# Designing a minibinder against Pseudonocardia RsbW

The target is the serine/threonine-protein kinase RsbW from Pseudonocardia.

Target sequence: MFEQTGSPPGPPGPRDGTMPGTAWGIRVPGEAWTVGLVRGALRVWLGTVGWADGHTDDIVTATVEALIHALQHAHPTRIEGGPLWLEAGVVASPGSRHVEIALRPGGATSADELPAPVRDLTAAVDVHPTDGPAWDSHVLLRSHPNP

Starting binder: MSKEEKKKKIKGLKKLIKKIRKVLKSDPEEFPHYAKKAMISYAKVDYGPESGSPSPDQVDRILQSMSEDMRRKYFKELLKDVKKELKKLEKELK

Backbone model:
Amino acid sequence: MFEQTGSPPGPPGPRDGTMPGTAWGIRVPGEAWTVGLVRGALRVWLGTVGWADGHTDDIVTATVEALIHALQHAHPTRIEGGPLWLEAGVVASPGSRHVEIALRPGGATSADELPAPVRDLTAAVDVHPTDGPAWDSHVLLRSHPNP
Amino acid sequence: MSKEEKKKKIKGLKKLIKKIRKVLKSDPEEFPHYAKKAMISYAKVDYGPESGSPSPDQVDRILQSMSEDMRRKYFKELLKDVKKELKKLEKELK
């Protein structure tokens, strides 16, 4: 059973090194009212995986800014906003952990096109173009590490 | 935001708080019904009537992306955020 016939491939997930049981994802319509709902769900997920309060606001703000950008620039010719996928996971390294967030479509061709908070509040931002239209890109955010 | 718009949002936020409290007090059988009403109300207050509103099916998909534990925590955190916004707007009207 296909997820939806004709749907674009999902975003590149935070798969390599993802700690078991931390993967989370949400698929939403491309509508402005989803921003607050995604923000809230992400905050709860970060709490569930034990992410430190001091770093929660940064990755949440960066993700919300990327989401708003995607809402404004993805699916520019659709009558209704197309779906957006957000996936998250925790990646372990020796002595630390970080959060990876993947958003598709990203609405951007490079990290420089994203709002400054996306880059300023994360350790890394990658934008992966596709063979499709420029707005159908994958945006990957990596949080600053926590112990 | 105009003074009149702030007054309307304050009224909406007060009603939303009551709906979220109802969600948090509901039993598991009633929870989906009240949760959908609260999420629809939140979307209208946060983005205004012209931004459109979610359908019940769209809200169901969003809720299903969260575990049951996440759902209740979501509404607890939402209540905190809505109270903060209400306090901010009331202060701005003084």
């Amino acid at each position: 059973m296909f997820e939806q016939t004709g749907s674009p491939p999902g975003p590149p997930g935070p798969r390599d090194g993802t700690m078991p049981g931390t993967a989370w994802g949400i698929r939403v319509p491309g509508e402005a009212w989803t921003v607050g709902l995604v923000r809230g769900a992400l905050r709860v997920w970060l709490g569930t995986v034990g992410w430190a309060d001091g770093h929660t606001d940064d990755i949440v703000t960066a993700t919300v800014e990327a989401l708003i950008h995607a809402l404004q620039h993805a699916h520019p010719t659709r009558i209704e906003g197309g779906p957006l996928w957000l996936e998250a996971g925790v990646v372990a390294s020796p002595g630390s952990r970080h959060v990876e967030i993947a958003l598709r479509p990203g609405g951007a061709t490079s990290a420089d096109e994203l709002p400054a908070p996306v880059r300023d509040l994360t350790a890394a931002v990658d934008v992966h173009p596709t063979d499709g239209p420029a707005w159908d890109s994958h945006v990957l955010l990596r949080s600053h590490p926590n112990p | 935001m105009s003074k009149e718009e702030k007054k309307k949002k304050i009224k909406g936020l007060k009603k939303l708080i009551k709906k979220i409290r109802k969600v948090l007090k509901s039993d598991p059988e009633e929870f989906p019904h009240y949760a959908k009403k609260a999420m629809i109300s939140y979307a209208k207050v946060d983005y205004g009537p012209e931004s459109g509103s979610p359908s019940p099916d769209q809200v169901d998909r969003i809720l299903q992306s969260m575990s049951e534990d996440m759902r209740r925590k979501y509404f607890k955190e939402l209540l905190k955020d809505v109270k903060k916004e209400l306090k901010k707007l009331e202060k701005e009207l003084k």

Nothing here has been measured: all structures and effects on binding are model predictions.

## Helices 2, 3 and 4 of the binder

Trial 1 combines Tyr42→Ser with Met70→Ile, and probably impairs binding. Binder Tyr42 lies against target Gly36 and Leu37, while Met70 touches target Trp24, Val44 and Trp45. The variant cannot be placed reliably on the target. Serine gives up a ring and isoleucine has less reach than methionine, so either could be responsible.

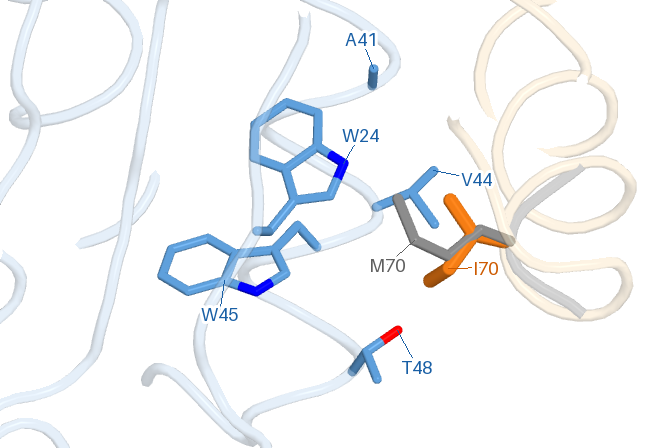
Met70→Ile, laid onto the earlier pose near target Trp24, Val44 and Trp45, with the old side chain gray, the new one orange and target residues blue. In every panel, a dashed line is a polar contact in that particular model; the text goes by what most predictions agree on, which may be fewer bonds.

Trial 2, Ile62→Tyr, is worth a look because it is predicted to weaken binding. Ile62, on helix 3, rests against target Trp33. With tyrosine the pose becomes uncertain, perhaps because a large ring with a polar tip fits this nonpolar spot poorly.

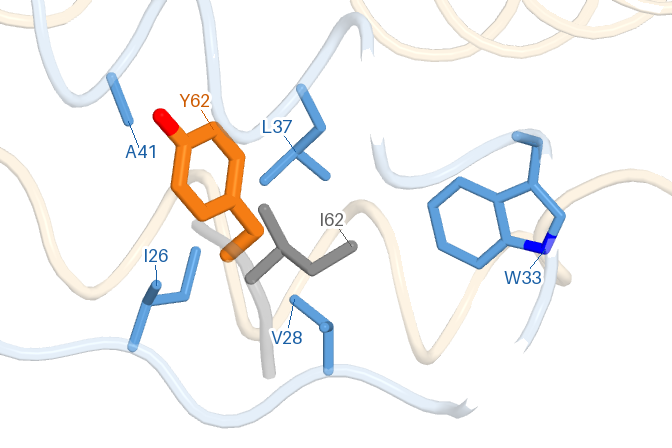
Ile62→Tyr near target Ile26, Val28, Trp33 and Leu37.

Trial 3 is Ile62→Leu, and its predicted effect is unfavorable. Again, no dependable pose emerges. Leucine matches isoleucine in size and greasiness but branches farther from the backbone, which suggests that shape matters beside target Trp33.

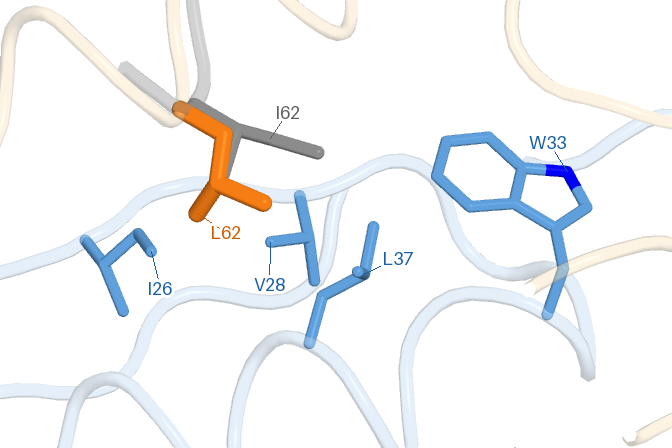
Ile62→Leu near target Ile26, Val28, Trp33 and Leu37.

Given Lys73→Ile and Glu77→Val, trial 4 is expected to fall short of the best design so far, still the starting binder. On helix 4, Lys73 leans on target Val44 and Glu77 grazes it. The new interface is unresolved, but short, β-branched side chains may lack the reach, and they suit a helix less well.

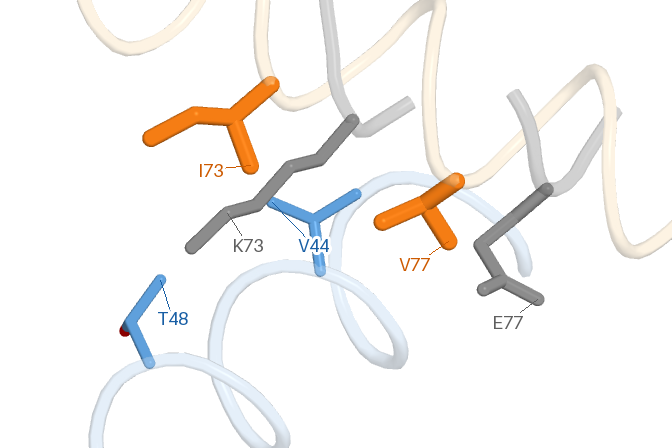
Lys73→Ile and Glu77→Val near target Val44 and Thr48.

## The loop after helix 2 and the Trp24 patch

In trial 5, Pro49→Ala and Met70→Phe leave the binder much stronger in the prediction. Loop position 49 has no consistent target contact before or after. Phe70 keeps methionine's contacts with target Trp24, Val44 and Trp45 and adds Ala41. A rigid ring filling this aromatic patch is the likelier explanation, although neither edit is tested alone.

Elsewhere, binder Ile62 reaches target Leu37, Glu77 settles on target Val44, and Gln58 hydrogen-bonds to target Glu31. Binder Ser65 lets go of target Trp24 and Ile26, and Tyr42 of target Leu37. Both edits are carried forward.

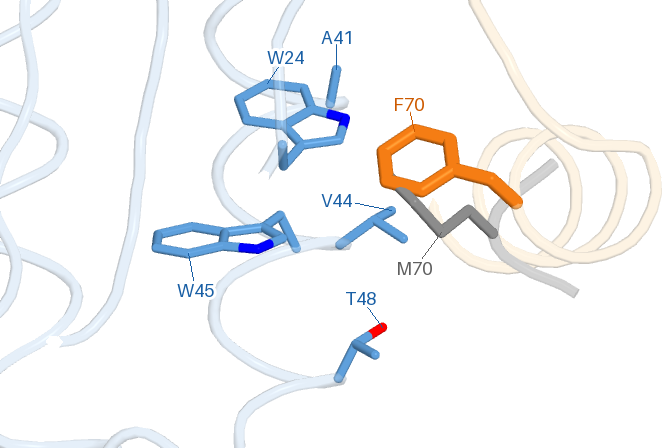
Met70→Phe among target Trp24, Ala41, Val44 and Trp45.

Trial 6, Gly52→Pro, probably improves binding, going by the model. This loop glycine only brushes target Trp33, and proline brushes both Trp33 and Glu31. The binder actually loses Tyr47's hydrogen bond to the backbone of target Gly36, Gln58's to target Glu31, and Tyr74's contact with target Ala41. The contacts don't explain the gain, though proline may stiffen the loop in a useful shape. The edit stays.

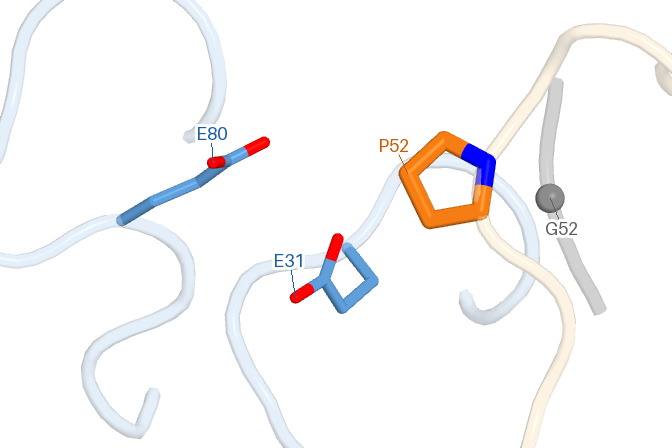
Gly52→Pro with target Glu31 and Glu80.

## Side chains facing Trp33, Leu37 and Val44

Trial 7, Tyr47→Trp with Phe70→Tyr, merits a look for a large predicted drop in binding. Binder Tyr47 sits against target Ala32 and Trp33 and hydrogen-bonds to the Ala32 backbone. Tryptophan changes both that shape and the donor's position, while Tyr70 brings a hydroxyl into the nonpolar patch around target Trp24. With no trustworthy pose, the blame cannot be divided.

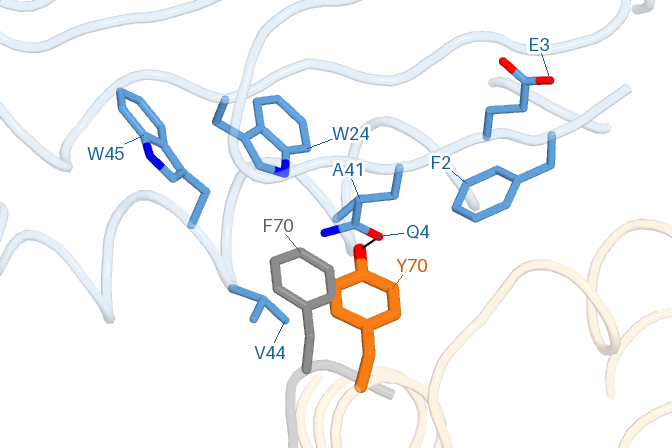
Phe70→Tyr near target Trp24, Ala41, Val44 and Trp45.

For trial 8, Pro54→Ile plus Met66→Ile, the computed effect is strongly unfavorable. Both are binder loop positions: Pro54 rests on target Trp33, and Met66 lightly touches target Ile26 and Leu37. The model cannot settle on a complex. Losing proline may loosen one loop, or a branched residue may crowd the other.

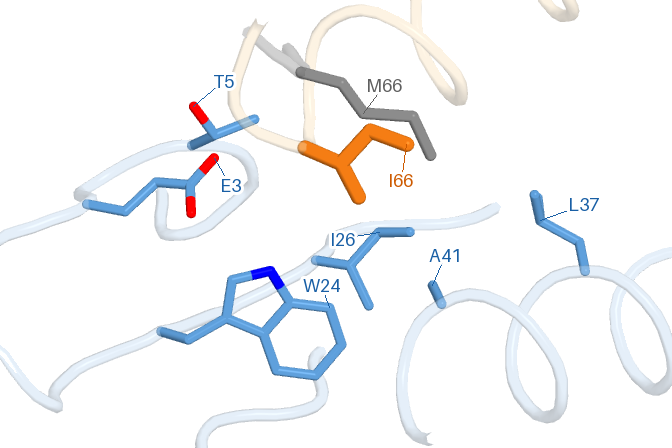
Met66→Ile, laid onto the earlier pose near target Trp24, Ile26 and Leu37.

With Ala43→Arg and Lys73→Glu, trial 9 is expected to fall far below the best design so far. Binder Ala43, on helix 2, sits against target Trp33, where arginine may not fit. Glutamate at 73 reverses the charge and shortens the carbon chain that lay on target Val44. Both explanations are tentative, as the binding mode is unclear.

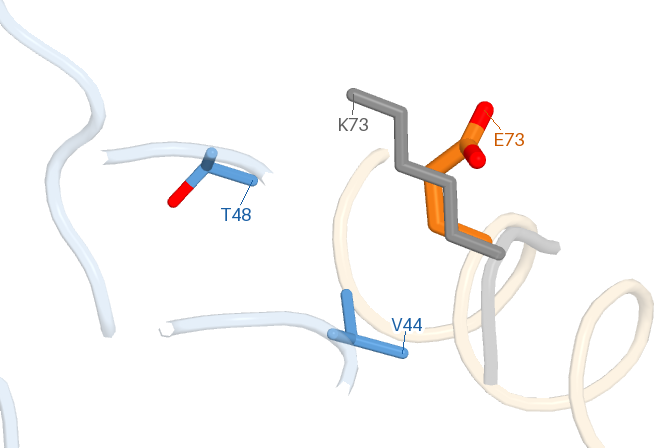
Lys73→Glu near target Val44 and Thr48.

Trial 10's edits, Pro54→Phe and Glu77→Trp, make for a weaker predicted binder. Phe54 still contacts target Trp33, but binder Gln58 and Ile62 no longer do. Trp77 trades target Val44 for Gly40 and Arg43, and binder Ser53 gains a hydrogen bond to target Glu31. The big rings seem to displace useful packing, though their separate effects are unknown.

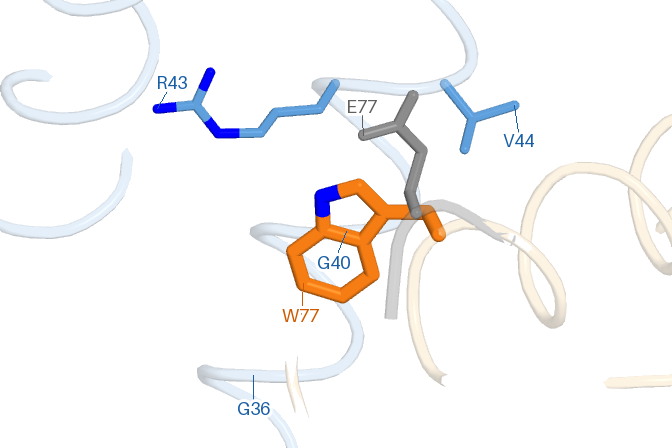
Pro54→Phe's partner edit, Glu77→Trp, near target Gly40, Arg43 and Val44.

Trial 11, Ile62→Ser, probably weakens binding in the model. Isoleucine sits firmly on target Trp33 and Leu37, whereas serine only skims those two and Arg27, Val28 and Pro29. Binder Val59 replaces Gln58 against target Trp33. Since tyrosine and leucine also fare worse, this spot appears to want isoleucine's particular nonpolar shape.

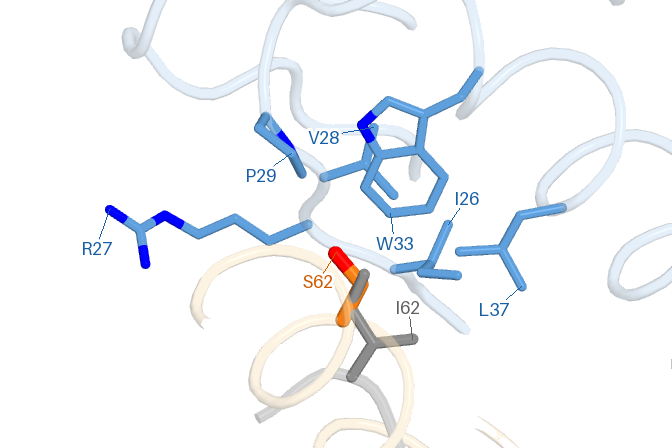
Ile62→Ser near target Arg27, Val28, Pro29, Trp33 and Leu37.

Trial 12, Glu77→Gln, deserves a look because it is predicted to improve binding. Glutamine keeps the contact with target Val44, and binder Tyr74 regains target Ala41. The side chain's length is preserved and its charge removed, which plausibly makes it cheaper to bury partly against valine. The edit is kept.

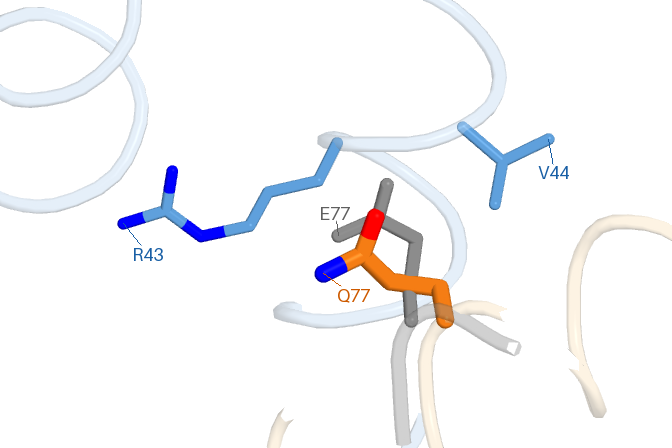
Glu77→Gln beside target Arg43 and Val44.

## The target's strand

Trial 13 pairs Gln58→Glu with Met66→Gln, and the modelled effect is favorable. In place of methionine's glancing contacts, binder Gln66 hydrogen-bonds to target Trp24 and the Gly25 backbone. An amide suits a strand's exposed polar groups. Binder Arg61 also meets target Arg27 and hydrogen-bonds to its backbone, and Tyr74 reaches target Val44.

Meanwhile, binder Glu58 just grazes target Pro29, where glutamine lay on Pro29 and Trp33, and Ile62 leaves target Trp33. The new hydrogen bonds may outweigh these losses, but neither edit can claim sole credit. Both go forward.

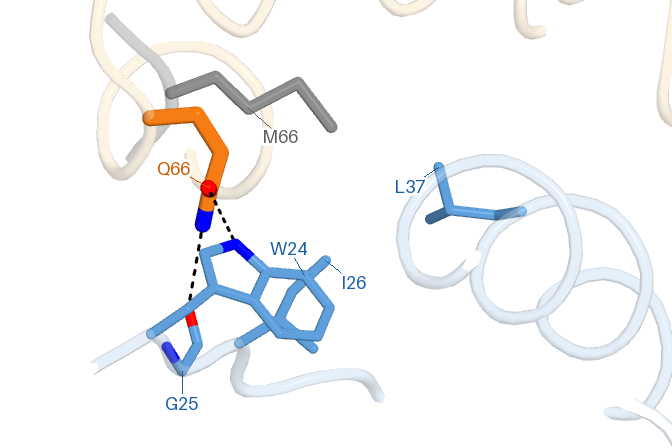
Met66→Gln beside target Trp24, Gly25, Ile26 and Leu37.

Given Arg61→Trp, trial 14 is expected to trail the best design so far. Binder Arg61 makes its backbone hydrogen bond despite the nearby positive charge of target Arg27. Tryptophan removes that repulsion and covers target Arg27, Val28 and Pro29, while binder Ile62 gains target Pro29 and Trp33. However, the hydrogen bond disappears and binder Glu58 comes close to the like-charged target Glu31. Those costs apparently exceed the value of the extra packing.

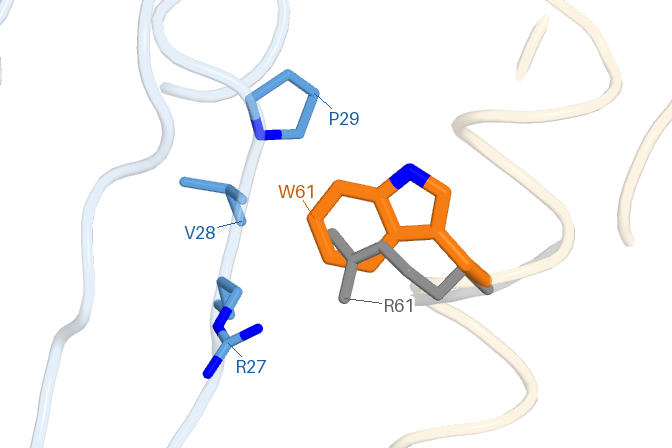
Arg61→Trp against target Arg27, Val28 and Pro29.

## The face of the target's helix

In trial 15, Ala43→Gly and Tyr74→Leu leave the binder stronger by prediction. Gly43 has only a faint contact with target Trp33, and binder Met39 now reaches that ring. Leu74 retains tyrosine's contacts with target Leu37, Gly40 and Ala41 but gives up Val44, while binder Gln77 gains target Gly40 and Arg43. Smaller side chains may let the helices sit closer, though the two edits are not separated. Both are retained.

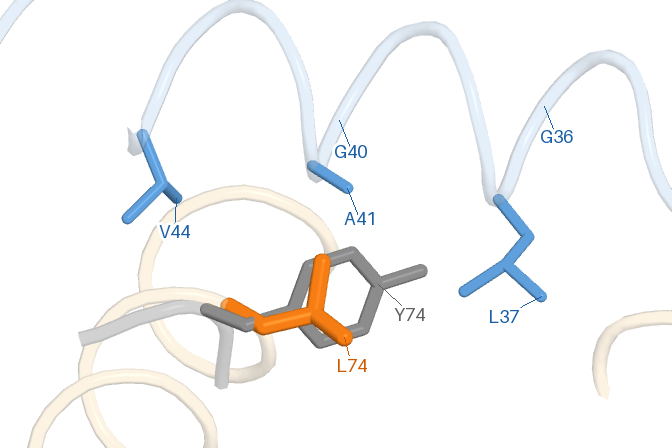
Tyr74→Leu near target Leu37, Gly40, Ala41 and Val44.

## What this target wants

The design from trial 15 is the best overall and is predicted to bind far better than the start. It carries Ala43→Gly, Pro49→Ala, Gly52→Pro, Gln58→Glu, Met66→Gln, Met70→Phe, Tyr74→Leu and Glu77→Gln.

Final binder: MSKEEKKKKIKGLKKLIKKIRKVLKSDPEEFPHYAKKAMISYGKVDYGAESPSPSPDEVDRILQSQSEDFRRKLFKQLLKDVKKELKKLEKELK

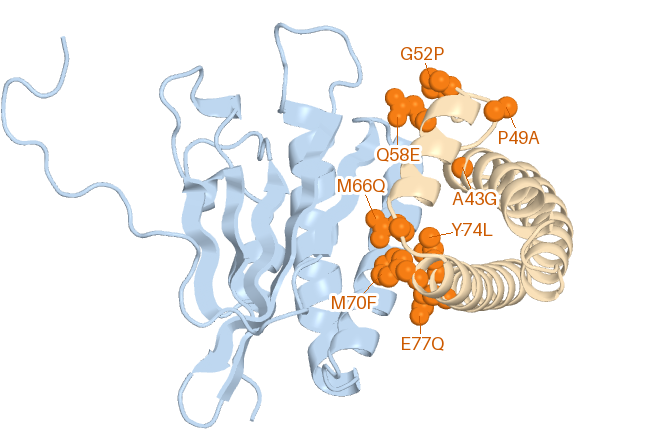
The final complex, with the target pale blue, the binder pale orange and side chains that differ from the start as orange spheres.

The predictions favor a closely fitted nonpolar core. Binder Phe70 fills the patch of target Trp24, Ala41, Val44 and Trp45. Leu74 covers target Leu37, Gly40 and Ala41, and Ile62 meets target Ile26, Val28 and Leu37. Binder Met39, Tyr47, Pro54 and Val59 surround target Trp33, with Tyr42 over target Gly36, a small residue at 43 and proline at 52.

At the rim, they favor long polar side chains. Binder Gln66 and Arg61 hydrogen-bond to the target's strand, Tyr47 bonds to the backbone of target Ala32, and Lys73 and neutral Gln77 lie on target Val44.

Avoid replacing binder Ile62 with tyrosine, leucine or serine, or trading Arg61's hydrogen bond for a ring. The evidence against bulk at 43, 47, 54 and 77, serine at 42, isoleucine at 66, and replacing Phe70 or Lys73 is less direct, because it all comes from paired edits.